Client: The target is holo-[acyl-carrier-protein] synthase from Clostridiaceae: MIYGMGCDIAQVSRIEKVFEKPAHLSRCFTPRECAYLLGHPQRIAGAFAAKEAFAKALGTGFRGFTLLDVEVLRDEWGRPFITADSLRKVLTLANICDSLRVLLSISHEKEYAVATCILERAHSH

The starting minibinder is: GISEKKLRKLARLVKRFVRENDVSEDDPEALRKLLRFIRKIGRKYLGIKSEDELIDFILELQEYFARKRTDELNAATNAVLHELIR

Predicted structure:
């Protein structure tokens, strides 16, 4: 059963201006994320859009948690995913009792990145 | 960094602005007004003049509201950051 869906778009040039300083990047992205993102504005735009899409899919926006609390990494096939530990933390902070499965997709062009997020309600037990 | 005492004062001004202007994260005009207000008080009380300093201040406010569990204000300041990036 689908719990929620969200979508977001981020402009790469604006992302570059905001996050060209590593100090700004590290306040919104974890060290593991920064290792992948630093110096790559298109990657940063994708990750930012993914976090925003996730918050929209939850239906809460960033209430109780921040961008830094959501960790988006890539698997060995390059697919984006939210780490289990960060998901658990965010659901606790947002006071959400549901068990949720997260599906992410990120696409980008020269100037824009788009992310979509679908949250599925997992069966308990 | 901004002292906790000064940050608390400025956060209170932001909270009042959000309430009095009925700021919603779905209202871009209200978010632009909030951004202008944040820039104004940053300039007045912190001497902020650059965009980098403004981004630092917005992030400080966001982190403050998250720590204080003021969810609507946390969401509003995140939406202001999003407005800079959109």
């Amino acid at each position: 059963m689908i719990y929620g869906m969200g979508c977001d778009i981020a402009q790469v040039s604006r992302i570059e201006k905001v996050f060209e300083k590593p100090a700004h990047l590290s306040r919104c992205f974890t060290p593991r994320e920064c290792a992948y993102l630093l110096g790559h504005p298109q990657r940063i735009a994708g990750a930012f859009a993914a976090k925003e899409a996730f918050a929209k899919a939850l239906g809460t926006g960033f209430r109780g948690f921040t961008l830094l609390d959501v960790e988006v990494l890539r698997d060995e096939w390059g697919r984006p995913f939210i780490t289990a530990d960060s998901l658990r933390k965010v659901l606790t902070l947002a006071n959400i009792c549901d068990s949720l499965r997260v599906l992410l997709s990120i696409s980008h062009e020269k100037e824009y990145a788009v992310a979509t997020c679908i949250l599925e309600r997992a069966h308990s037990h | 960094g901004i002292s906790e005492k000064k940050l608390r004062k400025l956060a209170r001004l932001v909270k009042r602005f959000v309430r009095e202007n009925d700021v919603s994260e779905d209202d871009p005009e209200a978010l632009r007004k909030l951004l202008r207000f944040i820039r104004k008080i940053g300039r007045k009380y912190l001497g902020i003049k650059s965009e980098d300093e403004l981004i630092d201040f917005i992030l400080e406010l966001q982190e403050y509201f998250a720590r204080k569990r003021t969810d609507e204000l946390n969401a509003a300041t995140n939406a202001v950051l999003h407005e800079l990036i959109r």

Consultant: Every structure and binding effect here is a computer prediction, not a measurement.

Client: What does the first trial, A66->V + N74->S in the binder, do?

Consultant: Predicted binding is essentially unchanged, so the starting design remains the reference. Valine packs against target G64 and T66, where alanine only grazed T66. Serine keeps asparagine's hydrogen bond to the target F62 backbone but loses the one to F65. These effects may cancel.

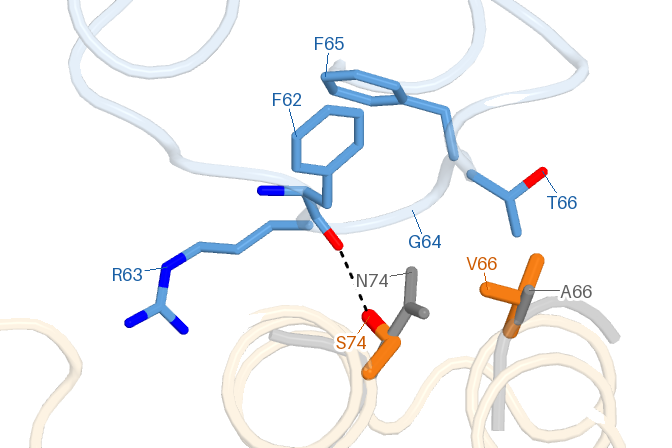
N74->S + A66->V beside target F62 through T66, with old side chains gray, new ones orange and target residues blue. Only one of the repeated predictions is pictured each time, with dashes for its possible hydrogen bonds; a bond that most other predictions lack is treated as absent in the text.

Client: What about E25->Q + D52->R + L84->I?

Consultant: The calculation disfavors it. Binder loop position 25 trades a salt bridge with target R63 for a hydrogen bond to the target T60 backbone. Arginine pairs with target E20, whereas aspartate lay against H24, and position 84 loses its backbone hydrogen bond to target R14. Any of these could be responsible.

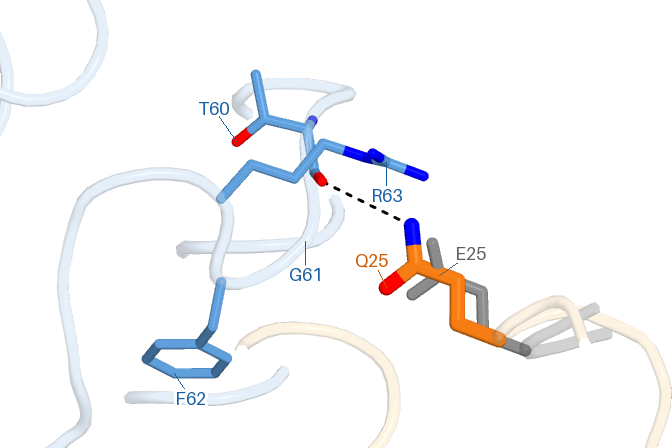
E25->Q beside target T60, G61, F62 and R63.

Client: And E63->P + N74->S + N78->H?

Consultant: Predicted binding is stronger, and this becomes the reference. In binder helix 3, proline gives up a salt bridge with target R27 and rests on T66. In helix 4, serine hydrogen-bonds to the backbone of target F62 and G64. Histidine keeps asparagine's bond to target E52 while packing against E52, F62 and L67, so its ring plausibly suits a partly polar, partly greasy site. Binder Q62 also gains a bond to the target F65 backbone. No single swap can take the credit.

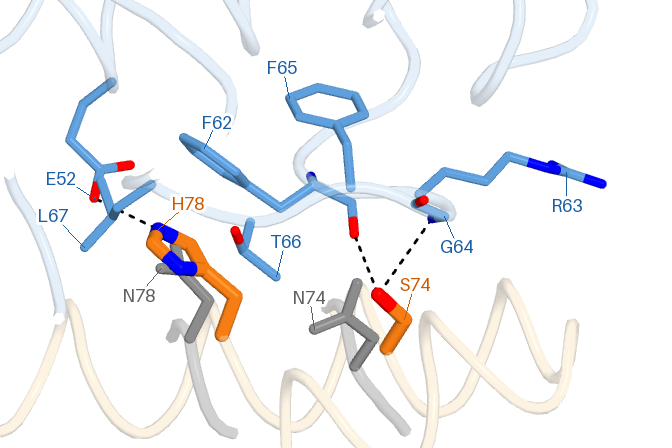
N74->S + N78->H with target E52 and F62 through L67.

Client: How does P63->A + L81->H + R86->S fare?

Consultant: It is strongly disfavored by the calculation, and no reliable bound structure emerges. In the reference, proline sits on target T66, leucine brushes L67, and the backbone of binder R86 bonds to target R14. Placing polar histidine near a hydrophobic residue might be costly, but the cause is unresolved.

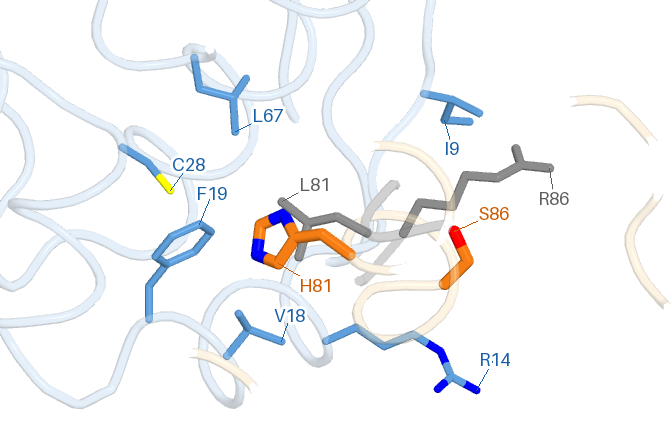
R86->S + L81->H near target I9, R14, V18, F19, C28 and L67.

Client: What happens with D56->S + D71->G?

Consultant: The calculation favors the pair, making it the new reference. Serine keeps the hydrogen bond to target H24 but drops the salt bridge to K21. Glycine gives up the salt bridge to target R63, while nearby binder A75 gains a backbone-to-backbone hydrogen bond with target F62. Removing a side chain may let helix 4 settle against that target loop, though neither swap is tested alone.

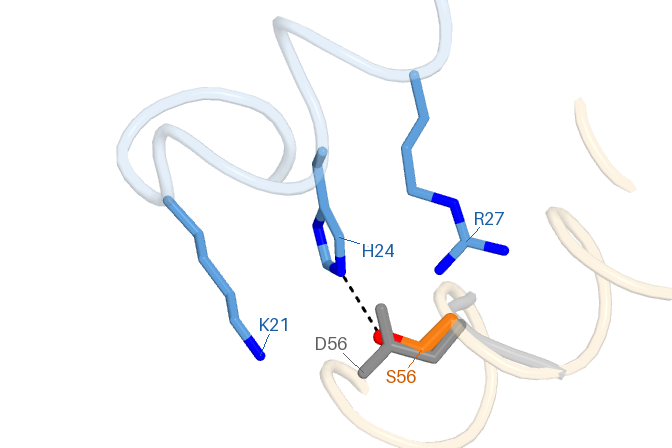
D56->S with target K21, H24 and R27.

Client: What about G71->H + E72->I + A75->P?

Consultant: Predicted binding is far weaker, with no trustworthy pose. Binder G71 and E72 had only light contact around target R63, whereas A75 bonded to the target F62 backbone. Proline lacks an amide hydrogen and tends to distort helices, making it a reasonable suspect, though histidine could also crowd the loop.

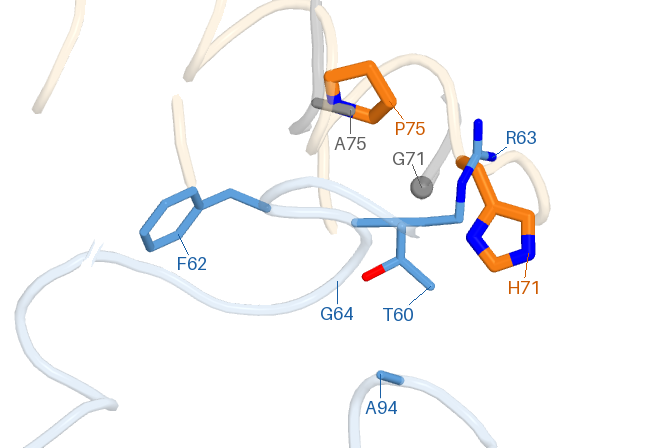
A75->P + G71->H, overlaid on the earlier design's pose, near target T60, F62, R63, G64 and A94.

Client: And L59->M + R86->Q?

Consultant: The calculation has no clear preference, so the reference stays. Methionine keeps leucine's packing on target H24, R27 and C28 and also reaches F19. Position 86, previously a glancing contact, hydrogen-bonds to target I9 and R14. Possibly offsetting this, binder A75 loses its bond to target F62, and binder H82 its bond to target D8.

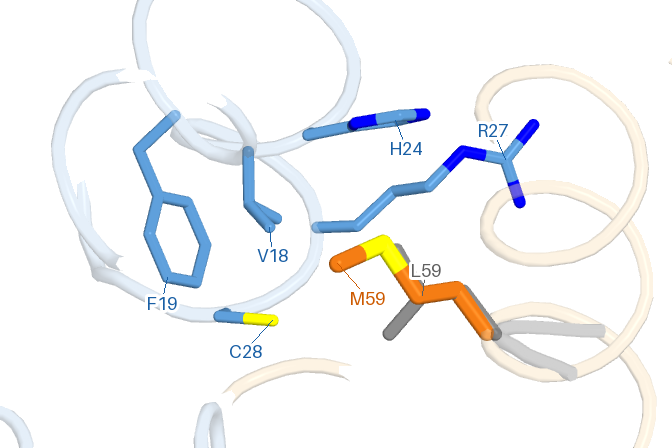
L59->M among target V18, F19, H24, R27 and C28.

Client: What comes of L59->Y + R69->T + A75->G?

Consultant: Much weaker predicted binding, without a dependable placement on the target. Tyrosine may be too bulky for leucine's site at target H24, R27 and C28. Glycine removes the methyl group beside target R63 and could loosen helix 4. Binder R69 had no consistent contact to lose.

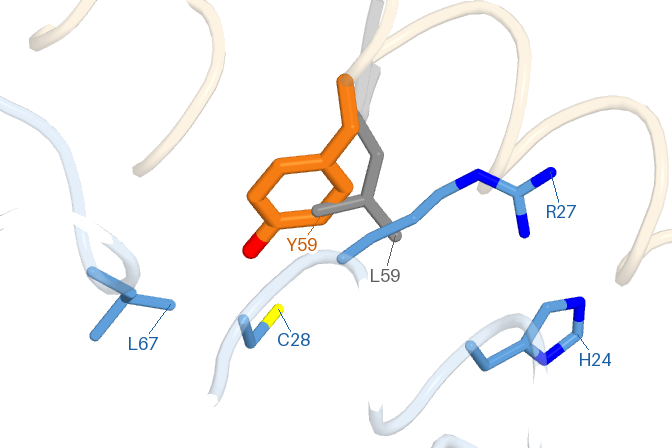
L59->Y near target H24, R27, C28 and L67.

Client: How about S56->Q + Q62->E + I85->M?

Consultant: The calculation heavily disfavors it and cannot settle on a bound arrangement. All three alter existing contacts: serine with target H24, glutamine with the target F65 backbone, and isoleucine with the hydrophobic patch of target I15, V18, F19 and F48. Glutamate cannot donate a side-chain hydrogen bond as glutamine does, which is one possible explanation.

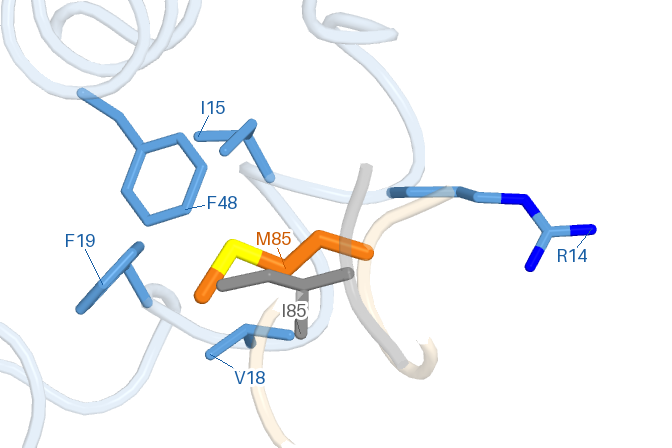
I85->M beside target R14, I15, V18, F19 and F48.

Client: And Q62->Y + R69->L?

Consultant: Predicted binding is far weaker. Tyrosine packs on target T66 and L67 and bonds to the backbone of L67 instead of F65. Meanwhile, binder L59, P63 and S74 lose contacts with target C28, T66 and G64, respectively. Position 69 makes no lasting contact either way, so I suspect the large ring displaces its neighbors.

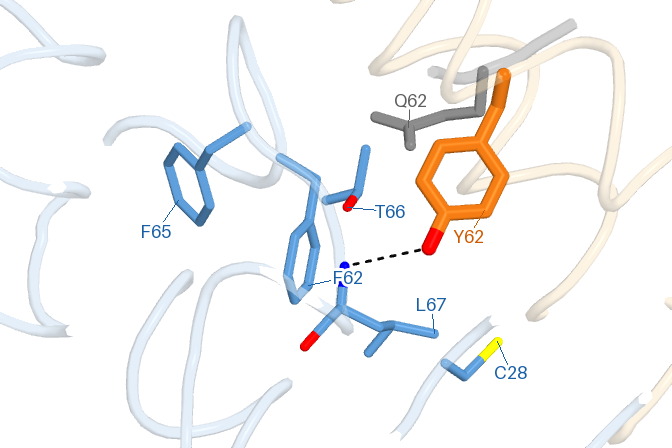
Q62->Y with target C28, F62, F65, T66 and L67.

Client: What does G71->Y + H82->Q do?

Consultant: It is sharply disfavored by the calculation. Tyrosine adds packing on target R63 and G64. Glutamine bonds to target E52 but loses histidine's hydrogen bond to D8 and its packing on F48. Binder L59 and I85 also slip off target C28 and F19. Either added bulk at 71 or the missing ring at 82 could unsettle the fit.

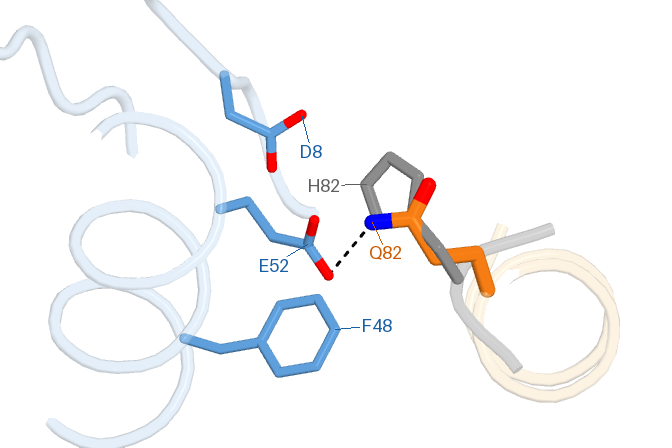
H82->Q with target D8, F48 and E52.

Client: What about G71->E + H78->Q?

Consultant: Predicted binding comes out much weaker. Glutamate lies against target R63 without forming a salt bridge. Glutamine retains the bond to target E52 and contact with F62 and L67, but no longer packs on E52. The same contacts with target C28 and F19 disappear. Every replacement of binder G71 so far accompanies a large drop, suggesting limited room, although each has other swaps alongside.

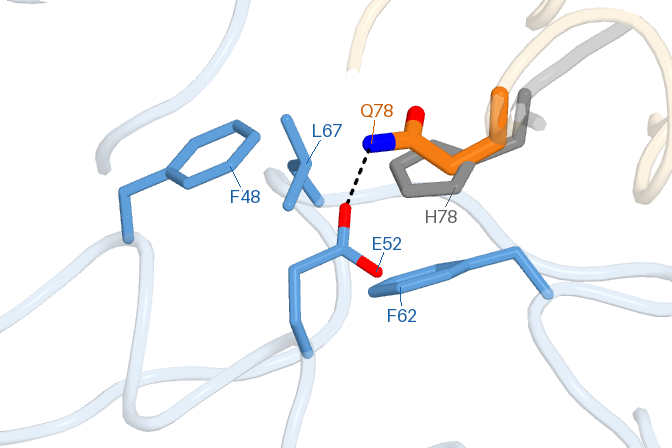
H78->Q among target F48, E52, F62 and L67.

Client: And E25->Q + R86->Q?

Consultant: This pair is favored by the calculation and becomes the reference. Binder E25 was by now only skimming target T60 and G61, and glutamine makes a hydrogen bond to the T60 backbone. Position 86 stays in light contact with target I9 and R14. Binder E72 gains a salt bridge with target R63, while binder I85 leaves target F19. Unlike in the second trial, E25->Q sacrifices no salt bridge, which may matter, but the accompanying swaps differ too.

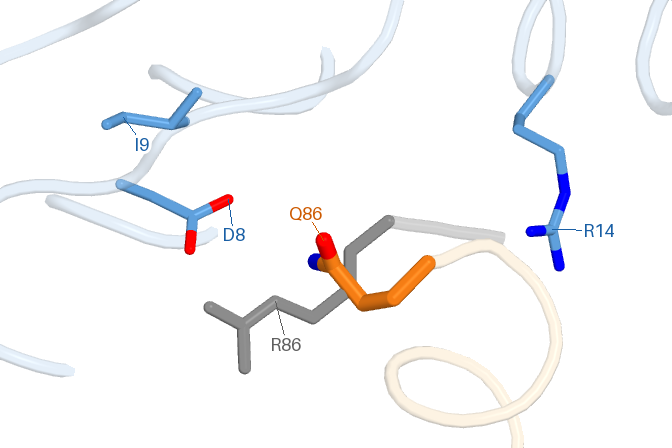
R86->Q beside target D8, I9 and R14.

Client: How does R43->K + L59->M + E60->D fare?

Consultant: Predicted binding hardly moves, and the reference is kept. These are conservative swaps: position 43 has no consistent target contact, methionine again reaches target F19, and aspartate preserves the salt bridge to target R27. Binder I85 regains target F19, while binder D52 loses its backbone bond to target H24.

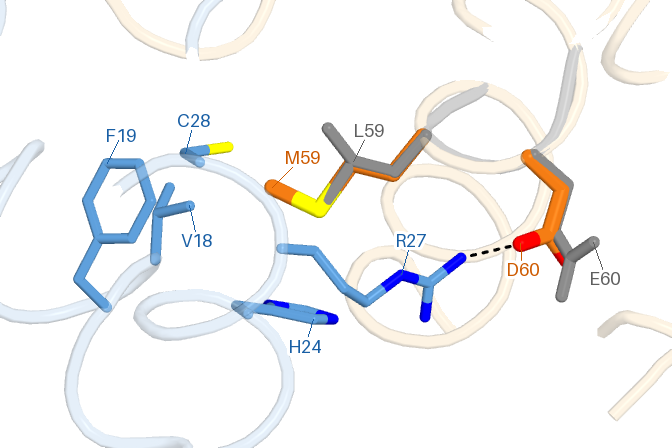
L59->M + E60->D with target V18, F19, H24, R27 and C28.

Client: What about S50->T + A66->V?

Consultant: The calculation disfavors it. Binder loop position 50 has no regular contact before or after, and valine packs on target G64 and F65 just as alanine does. The salt bridge from binder E72 to target R63 disappears, but the swapped residues' own contacts do not explain the result.

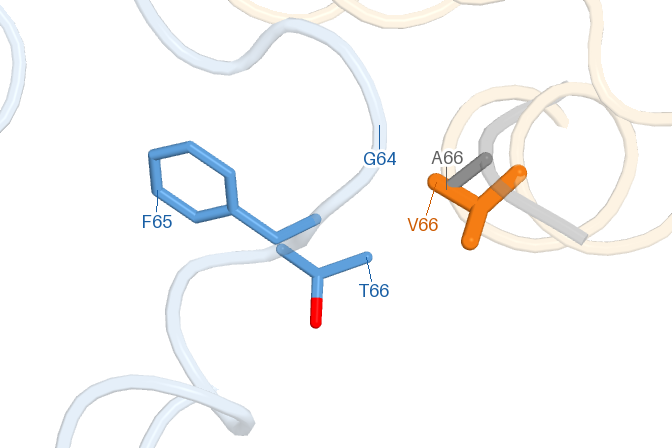
A66->V against target G64, F65 and T66.

Client: And D26->Y + A66->V?

Consultant: Predicted binding is weaker. Tyrosine bonds to the target G59 backbone, where aspartate made no lasting contact, and valine additionally reaches target L93. However, binder D52, Q62 and P63 lose contacts with target H24, F65 and T66, respectively. The additions may come at the expense of helix 3's fit.

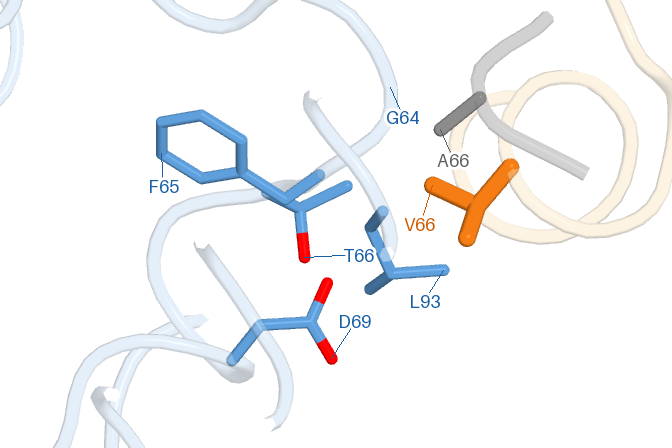
A66->V near target G64, F65, T66, D69 and L93.

Client: What happens with P63->E + A66->V?

Consultant: It is disfavored by the calculation. Glutamate restores the salt bridge to target R27 in place of proline's packing on T66, and valine keeps alanine's contacts. Binder L59, Q62 and E72 lose interactions with target H24, F65 and R63, respectively. Valine, branched and less suited to helices than alanine, is common to these three declines. Still, it is never tested alone, and the first trial contained it without a net loss.

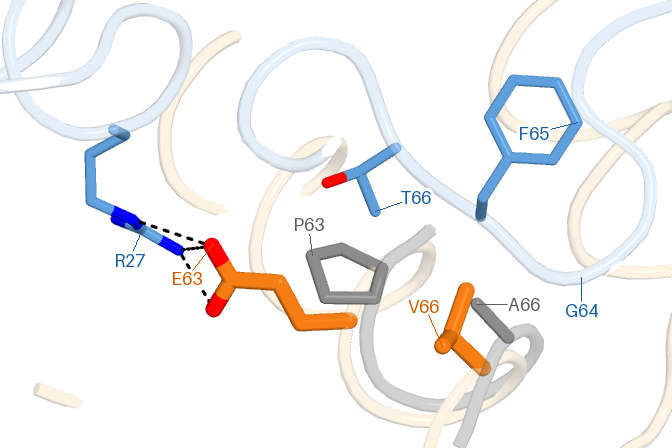
A66->V + P63->E with target R27, G64, F65 and T66.

Client: Which design is best overall?

Consultant: The reference carrying E25->Q + D56->S + E63->P + D71->G + N74->S + N78->H + R86->Q. Its predicted binding is far stronger than the starting design's, and its interface is modelled with confidence: GISEKKLRKLARLVKRFVRENDVSQDDPEALRKLLRFIRKIGRKYLGIKSEDELISFILELQPYFARKRTGELSAATHAVLHELIQ

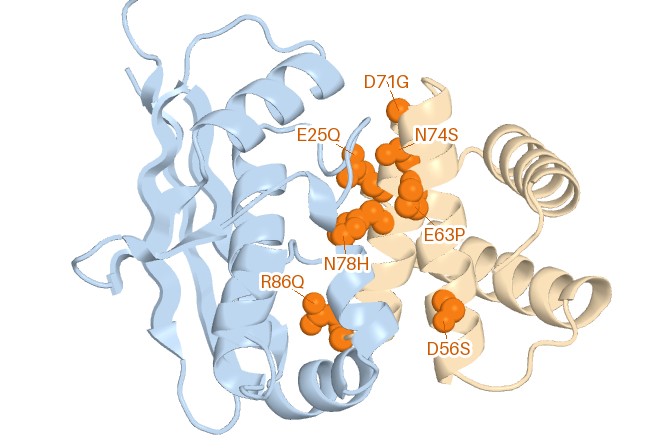
The whole final complex, with the target pale blue, the binder pale orange and side chains that differ from the start as orange spheres.

Client: What does this target want from a binder?

Consultant: The predictions favor two helices sharing the interface. On binder helix 3, they favor serine at 56 for target H24, leucine or methionine at 59 against target H24, R27 and C28, and an acid at 60 for target R27. On helix 4, they favor histidines at 78 and 82, combining bonds to target E52 and D8 with packing on F62 and F48, and isoleucine at 85 against target V18 and F48.

The target loop from T60 to T66 appears to prefer backbone hydrogen bonds, from binder Q25, Q62, S74 and A75, and compact neighbors such as binder P63, A66 and G71. Binder E72 pairs with its R63.

The patterns to avoid, all inferred from combined swaps, are tyrosine at binder 59 or 62, bulk at 66 or 71, proline or glycine at 75, and glutamine replacing either histidine. Keeping every salt bridge matters less in these predictions than preserving the fit of both helices.